Scientist: The target is a GIY-YIG domain-containing protein from Petrotogaceae: MNTGSYILLIKVKDDFEIDIRHRKVLIKEGLYAYIGSAMKNLHQRVGRHLTFKEKQNKQHWHIDKILEKEESQIIFVSMVPSLNRLEERISKKFSLSFDYIENFGSTDLRVKSNFYIIDDIDAFFQIIKTIVVKAQF

The starting binder is a nanobody: QVQLQESGGGLVQAGGSLRLSCAASGSNFRILLDGWYRQAPGKEREFVAAITSDGVTFYRDSVKGRFTISRDNAKNTVYLQMNSLKPEDTAVYYCAAFILVDDLFRYYWGQGTQVTVSS

Modelled complex:
């Protein structure tokens, strides 16, 4: 199945700023989770993220502003094949455990962000286990 | 087509060491992200370690300092050096990789290799 949602775990090795909606946002060193969906070509969407720096693609998404930085690296990927977008459900699970970067990502979801600050890696992997339901992990 | 094949598992006493290998074979492929996972009997599969194509590593806390992930790009092989092994490390170890093959991105799993740590 090449549709569904995905989670990126991103290591930020040093602080940097990005511009989101004409505001400067400080991204501190640490671990972050980005949650997205692709209802077409899921693997290709994830591949675009993984090769973003190499391909020097035009920026489309807020996450591209993170991925362009030499300080950032995707270190883990979880894919959740589905006929439905699971972004909102996954984000709600993350919001119970983690702080987030406000107004990051899509505005058509009933959540405040798709980009979460991961200060407890074991809690992150517990959420991954419940979402994947013995699929890819 | 790409295939991942793990090797290097076995029986070892607590405190001992093992080196796992995962070789990727096929044509027209490039590995983007490698990882090691493990599954103990009656438990869910869990993440162990990952390495990016440019060498950035990441470990679950319980193995940090004891396990080292590395790769040989020329051989398309990823390694897991496991030192100071404990009985709780007993599991089937799987490699997995996100791979670009013939202009398509795909996620591959190996068949697994058994690691048994006796007390």
């Amino acid at each position: 199945m090449n549709t569904g949602s995905y989670i990126l775990l991103i290591k930020v090795k040093d602080d940097f700023e990005i511009d989101i909606r004409h505001r400067k946002v400080l991204i501190k060193e640490g671990l972050y989770a980005y949650i997205g969906s692709a209802m077409k070509n899921l693997h290709q969407r994830v591949g675009r993220h993984l090769t973003f720096k190499e391909k020097q693609n035009k920026q489309h998404w807020h996450i591209d502003k993170i991925l362009e930085k030499e300080e950032s690296q995707i270190i883990f990927v979880s894919m959740v094949p589905s006929l439905n977008r699971l972004e909102e459900r996954i984000s709600k699970k993350f919001s119970l455990s983690f702080d987030y970067i406000e107004n990051f990502g899509s505005t058509d979801l009933r959540v405040k962000s798709n980009f979460y600050i991961i200060d407890d890696i074991d809690a992150f992997f517990q959420i991954i286990k419940t979402i994947v339901v013995k699929a890819q992990f | 087509q790409v295939q991942l094949q793990e090797s290097g598992g076995g029986l070892v006493q607590a405190g001992g060491s093992l080196r796992l290998s995962c070789a990727a074979s096929g044509s027209n492929f490039r590995i983007l992200l490698d990882g090691w996972y493990r599954q103990a009997p009656g438990k869910e599969r869990e993440f162990v370690a990952a390495i990016t194509s440019d060498g950035v590593t990441f470990y679950r806390d319980s193995v940090k300092g004891r396990f080292t992930i590395s790769r040989d790009n020329a051989k398309n092989t990823v390694y897991l050096q496991m030192n100071s092994l404990k009985p709780e490390d007993t599991a089937v170890y799987y490699c997995a990789a996100f791979i670009l093959v013939d202009d398509l991105f795909r996620y591959y799993w190996g068949q697994g290799t058994q690691v048994t740590v006796s007390s």

Where does it sit?

Colleague: Against the target's strand residues Gln73 to Val77 and helical residues including His43, Leu50 and Phe125. Structures and binding changes alike are computed, not measured in the lab. Numbering runs sequentially along each chain, without an antibody scheme.

Scientist: The binder's Asp54, in CDR2, hydrogen-bonds to the target's Gln73. With arginine in its place, is the mutant expected to keep, gain or lose binding?

Colleague: Gain, by prediction, so this becomes the baseline. Arginine rests against Gln73 and forms a salt bridge with the target's Glu70, which may explain the improvement.

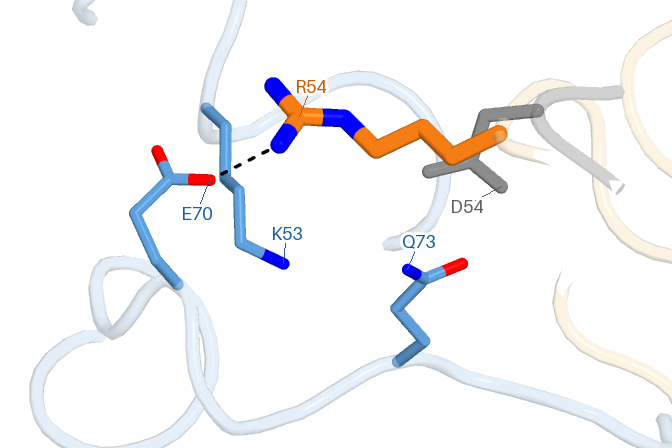
Arginine (orange) in place of binder Asp54 (gray), with target Lys53, Glu70 and Gln73 (blue). Only one of the repeated predictions is pictured each time, with dashes for its possible hydrogen bonds; the text counts only contacts that most of the models share.

Scientist: In CDR1, Leu32 touches the target's Thr51; in CDR2, Phe58 meets the target's Leu9, Leu31, Ile75, Ile121 and Phe125. Does tyrosine in place of Leu32, with valine in place of Phe58, disrupt association?

Colleague: No, predicted association improves, and both join the baseline. Tyrosine covers the target's Leu50 and Thr51, while valine meets its Lys11, Leu31 and Ile75. Broader helix coverage may help, but neither mutation can be credited alone.

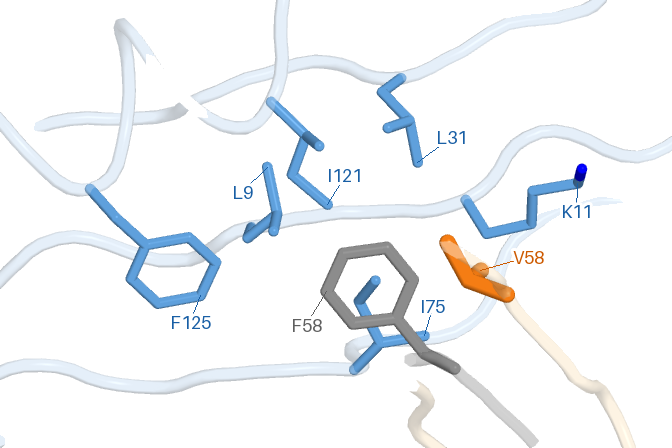
Valine in place of binder Phe58, with target Leu9, Lys11, Leu31, Ile75, Ile121 and Phe125.

Scientist: Tyr107, in CDR3, lies against the target's Phe76, Val77 and Gln136 and hydrogen-bonds to Val77's backbone. Is glutamine in its place positive, negative or null for affinity?

Colleague: Strongly negative, as modelled. Glutamine only grazes Val77, so losing both the ring's packing and the hydrogen bond is the likely cost.

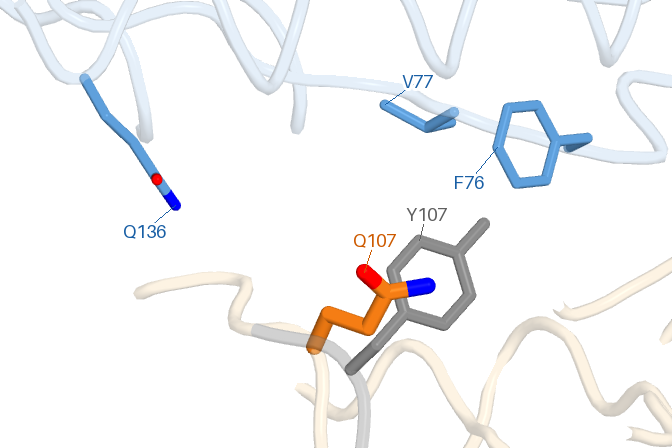
Glutamine in place of binder Tyr107, with target Phe76, Val77 and Gln136.

Scientist: Is binding enhanced by asparagine in place of Leu104, a CDR3 residue touching the target's His43?

Colleague: No, predicted binding is essentially unaltered, and leucine stays. Asparagine also touches His43, suggesting that this contact needs no hydrophobic side chain.

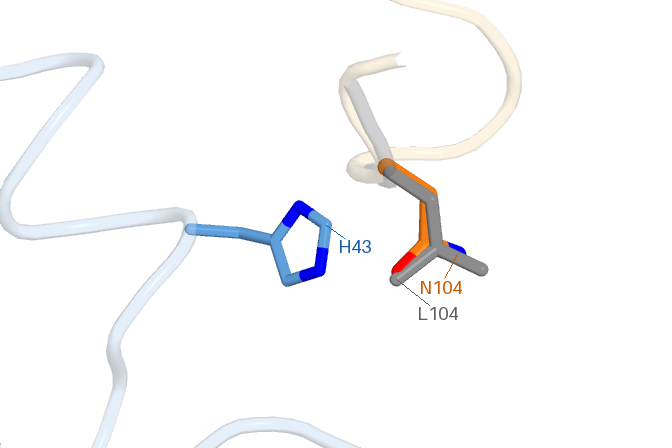
Asparagine in place of binder Leu104, with target His43.

Scientist: Back to the binder's Tyr107, against target Phe76, Val77 and Gln136. Would serine in its place keep, gain or lose binding?

Colleague: It is expected to lose binding. Serine, probably too short to reach the strand, makes no lasting contact, and the binder's Leu33 loses packing too.

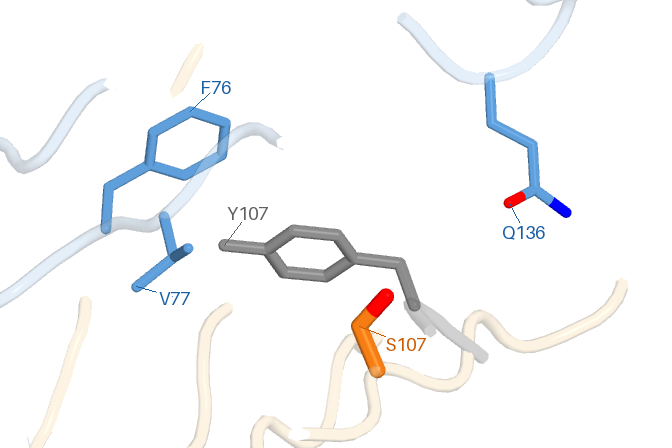
Serine in place of binder Tyr107, with target Phe76, Val77 and Gln136.

Scientist: Ala50, in CDR2, just brushes the target's Ile75. Does valine in its place disrupt association?

Colleague: No, modelled association is about the same, so alanine stays. Valine fits against Ile75, but the binder's Leu33 and Val58 shed contacts, perhaps cancelling any benefit.

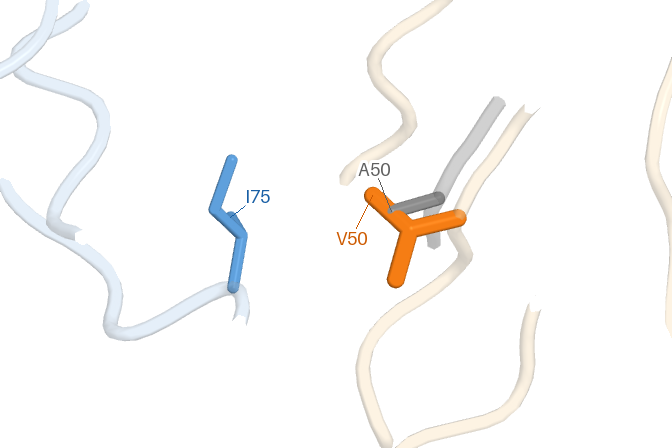
Valine in place of binder Ala50, with target Ile75.

Scientist: Asp103, in CDR3, skims the target's His43 and Gln44. How does histidine in its place rate for affinity?

Colleague: Null, by prediction, and it is not kept. Histidine hardly reaches His43, so the position seems peripheral.

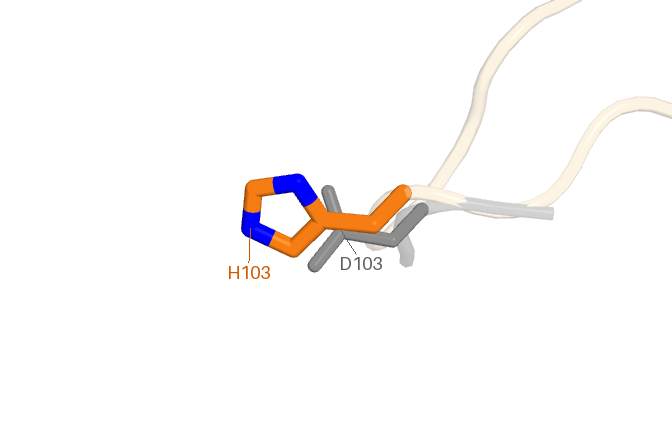
Histidine in place of binder Asp103, with no target residue close enough to draw.

Scientist: The binder's Tyr32 covers target Leu50 and Thr51, and its CDR2 Val56 meets target Lys11, Lys13 and Gln73. Is binding enhanced by aspartate in place of Tyr32 plus leucine in place of Val56?

Colleague: No, predicted binding is greatly diminished. Leucine keeps valine's partners, while aspartate scarcely meets Leu50. A short, charged side chain plausibly suits that hydrophobic spot poorly, though the two mutations are not separated.

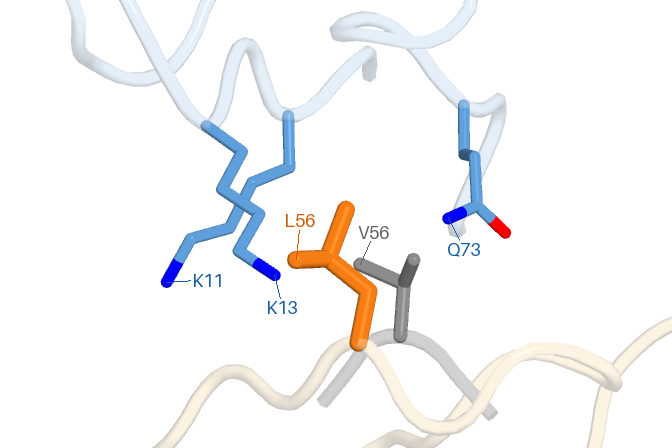
Leucine in place of binder Val56, with target Lys11, Lys13 and Gln73.

Scientist: Leu33, in CDR1, nestles among the target's Leu50, Ile75, Phe76 and Val77. Should asparagine in its place keep, gain or lose binding?

Colleague: A large loss is expected. No reliable pose emerges, so new contacts are unknown, but burying a polar amide among hydrophobic residues is probably costly.

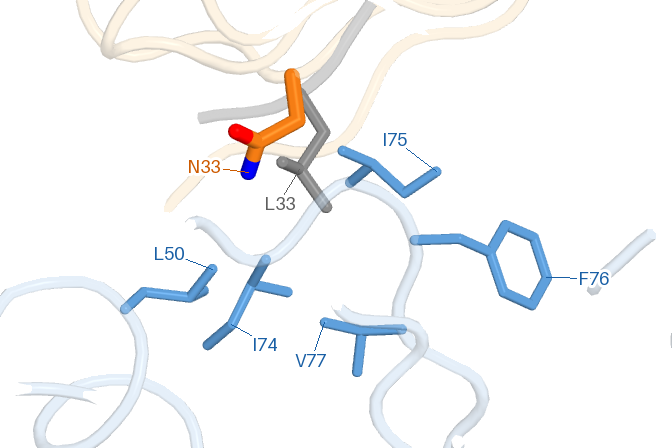
Asparagine in place of binder Leu33, laid onto the baseline pose, with target Leu50 and Ile74 to Val77.

Scientist: Thr52, in CDR2, hydrogen-bonds to the target's Gln73 and touches its Ile75. Does tryptophan in its place disrupt association?

Colleague: Yes, severely, in the prediction. The binder cannot be placed with confidence; the bulky ring may simply not fit beside the strand.

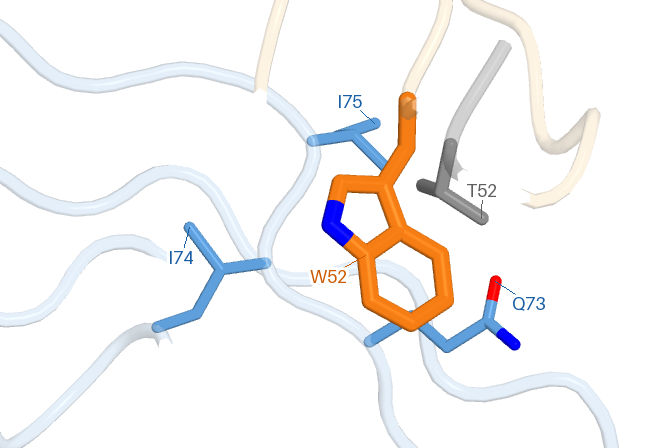
Tryptophan in place of binder Thr52, with target Gln73, Ile74 and Ile75.

Scientist: How does asparagine in place of that same Thr52, beside target Gln73 and Ile75, rate for affinity?

Colleague: Positive, as computed, and it enters the baseline. Asparagine keeps the Gln73 hydrogen bond and adds one to the backbone of the target's Ile74. Its compact amide seems well matched to the strand.

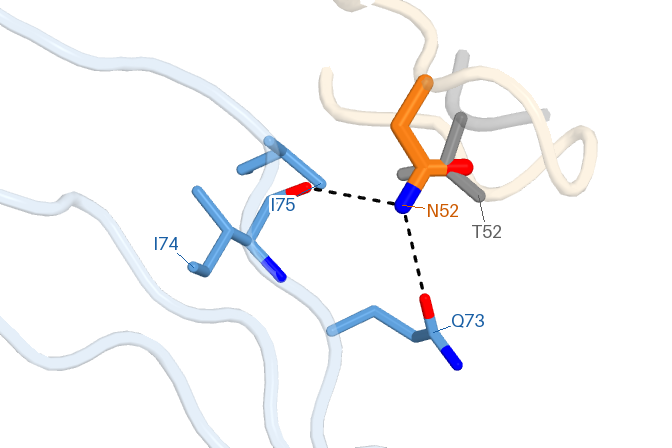
Asparagine in place of binder Thr52, with target Gln73, Ile74 and Ile75.

Scientist: The binder's Asn52 now makes those bonds, while its Asp103 skims target His43 and Gln44. Is binding enhanced by glutamine in place of Asn52 with glutamate in place of Asp103?

Colleague: No, it is predicted to diminish. Glutamine still bonds to Gln73 but misses the Ile74 backbone, and glutamate only brushes His43. The longer amide may be responsible, though neither mutation is isolated.

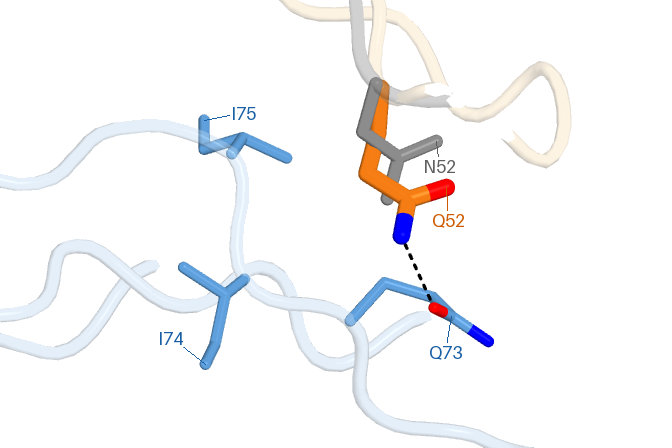
Glutamine in place of binder Asn52, with target Gln73, Ile74 and Ile75.

Scientist: The binder's Val58 meets target Leu31, Ile75 and Ile121, and its Tyr107 holds target Phe76 and Val77. Would tryptophan in place of Val58 with asparagine in place of Tyr107 keep, gain or lose binding?

Colleague: It is expected to keep it, and the baseline stands. Tryptophan lies against the target's Lys11, Leu31 and Ile75, and asparagine preserves the hydrogen bond to Val77's backbone. That bond may matter more than tyrosine's ring, or tryptophan may compensate.

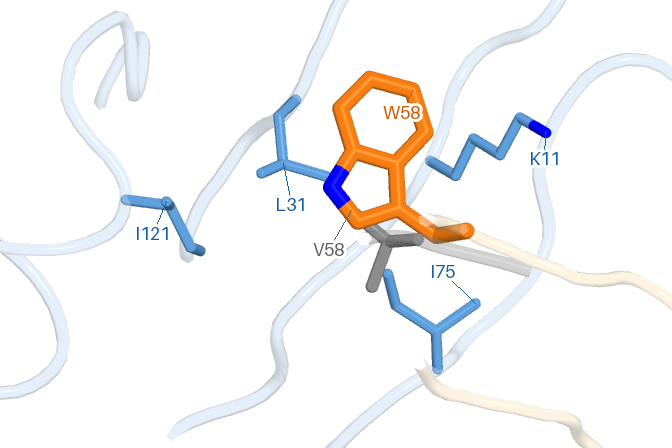
Tryptophan in place of binder Val58, with target Lys11, Leu31, Ile75 and Ile121.

Scientist: On this baseline, does glutamine in place of the binder's Tyr107, still against target Phe76 and Val77, disrupt association?

Colleague: Yes, modelled association weakens. Glutamine merely grazes the target's Gln136. Like serine, it misses the Val77 backbone, which again suggests that bond matters.

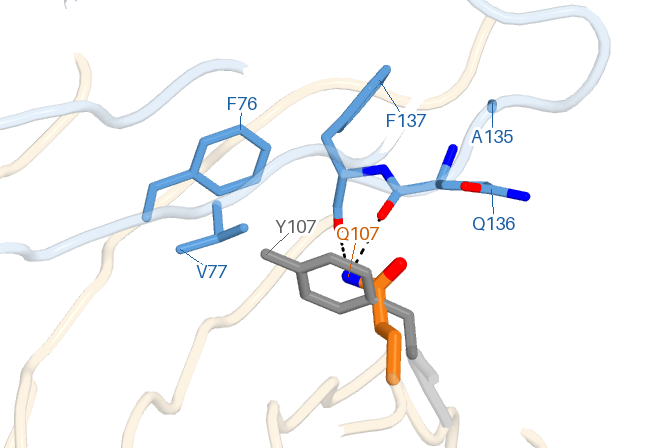
Glutamine in place of binder Tyr107, with target Phe76, Val77 and Ala135 to Phe137.

Scientist: And is this baseline's binding enhanced by asparagine in place of the binder's Leu104, which touches target His43?

Colleague: No, it is predicted to be essentially unaltered, so leucine remains. Asparagine makes only glancing contact with His43, apparently at little cost.

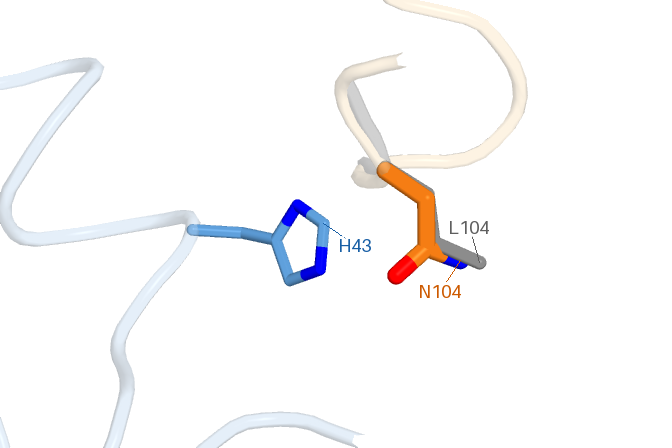
Asparagine in place of binder Leu104, with target His43.

Scientist: Which design ranks highest overall?

Colleague: The binder carrying Tyr32, Asn52, Arg54 and Val58, whose confidently predicted interface ranks far above the start: QVQLQESGGGLVQAGGSLRLSCAASGSNFRIYLDGWYRQAPGKEREFVAAINSRGVTVYRDSVKGRFTISRDNAKNTVYLQMNSLKPEDTAVYYCAAFILVDDLFRYYWGQGTQVTVSS

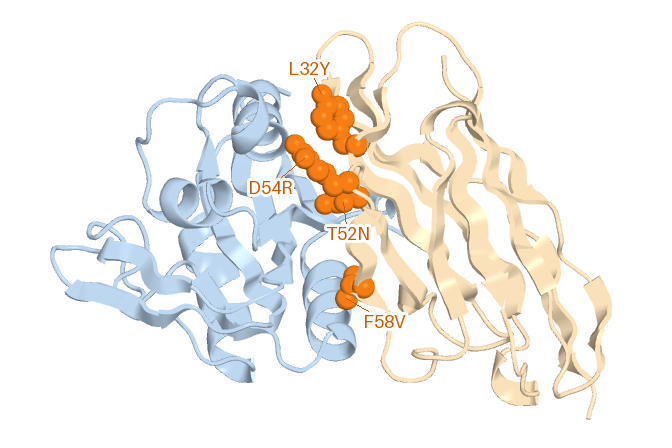
The final complex, with the target pale blue, the binder pale orange and side chains that differ from the start as orange spheres.

Scientist: What does this target want from a binder?

Colleague: The predictions favor a hydrophobic centre, with binder Leu33 on target Ile75 to Val77, and binder Tyr32, Phe98 and Phe105 around target Leu50. Binder Val58 covers target Leu31, Ile75 and Ile121, although its benefit appears only alongside Tyr32.

They also favor hydrogen bonds to the target's strand backbone, from binder Asn52 to Ile74 and binder Tyr107 to Val77. Arginine is preferred to aspartate at binder position 54, though its salt bridge is absent from the final model. Binder positions 50, 103 and 104 seem tolerant.

They disfavor a polar residue at binder position 33, great bulk at 52, and side chains at 107 that miss the backbone. Less certainly, they argue against aspartate at 32 and a longer amide at 52.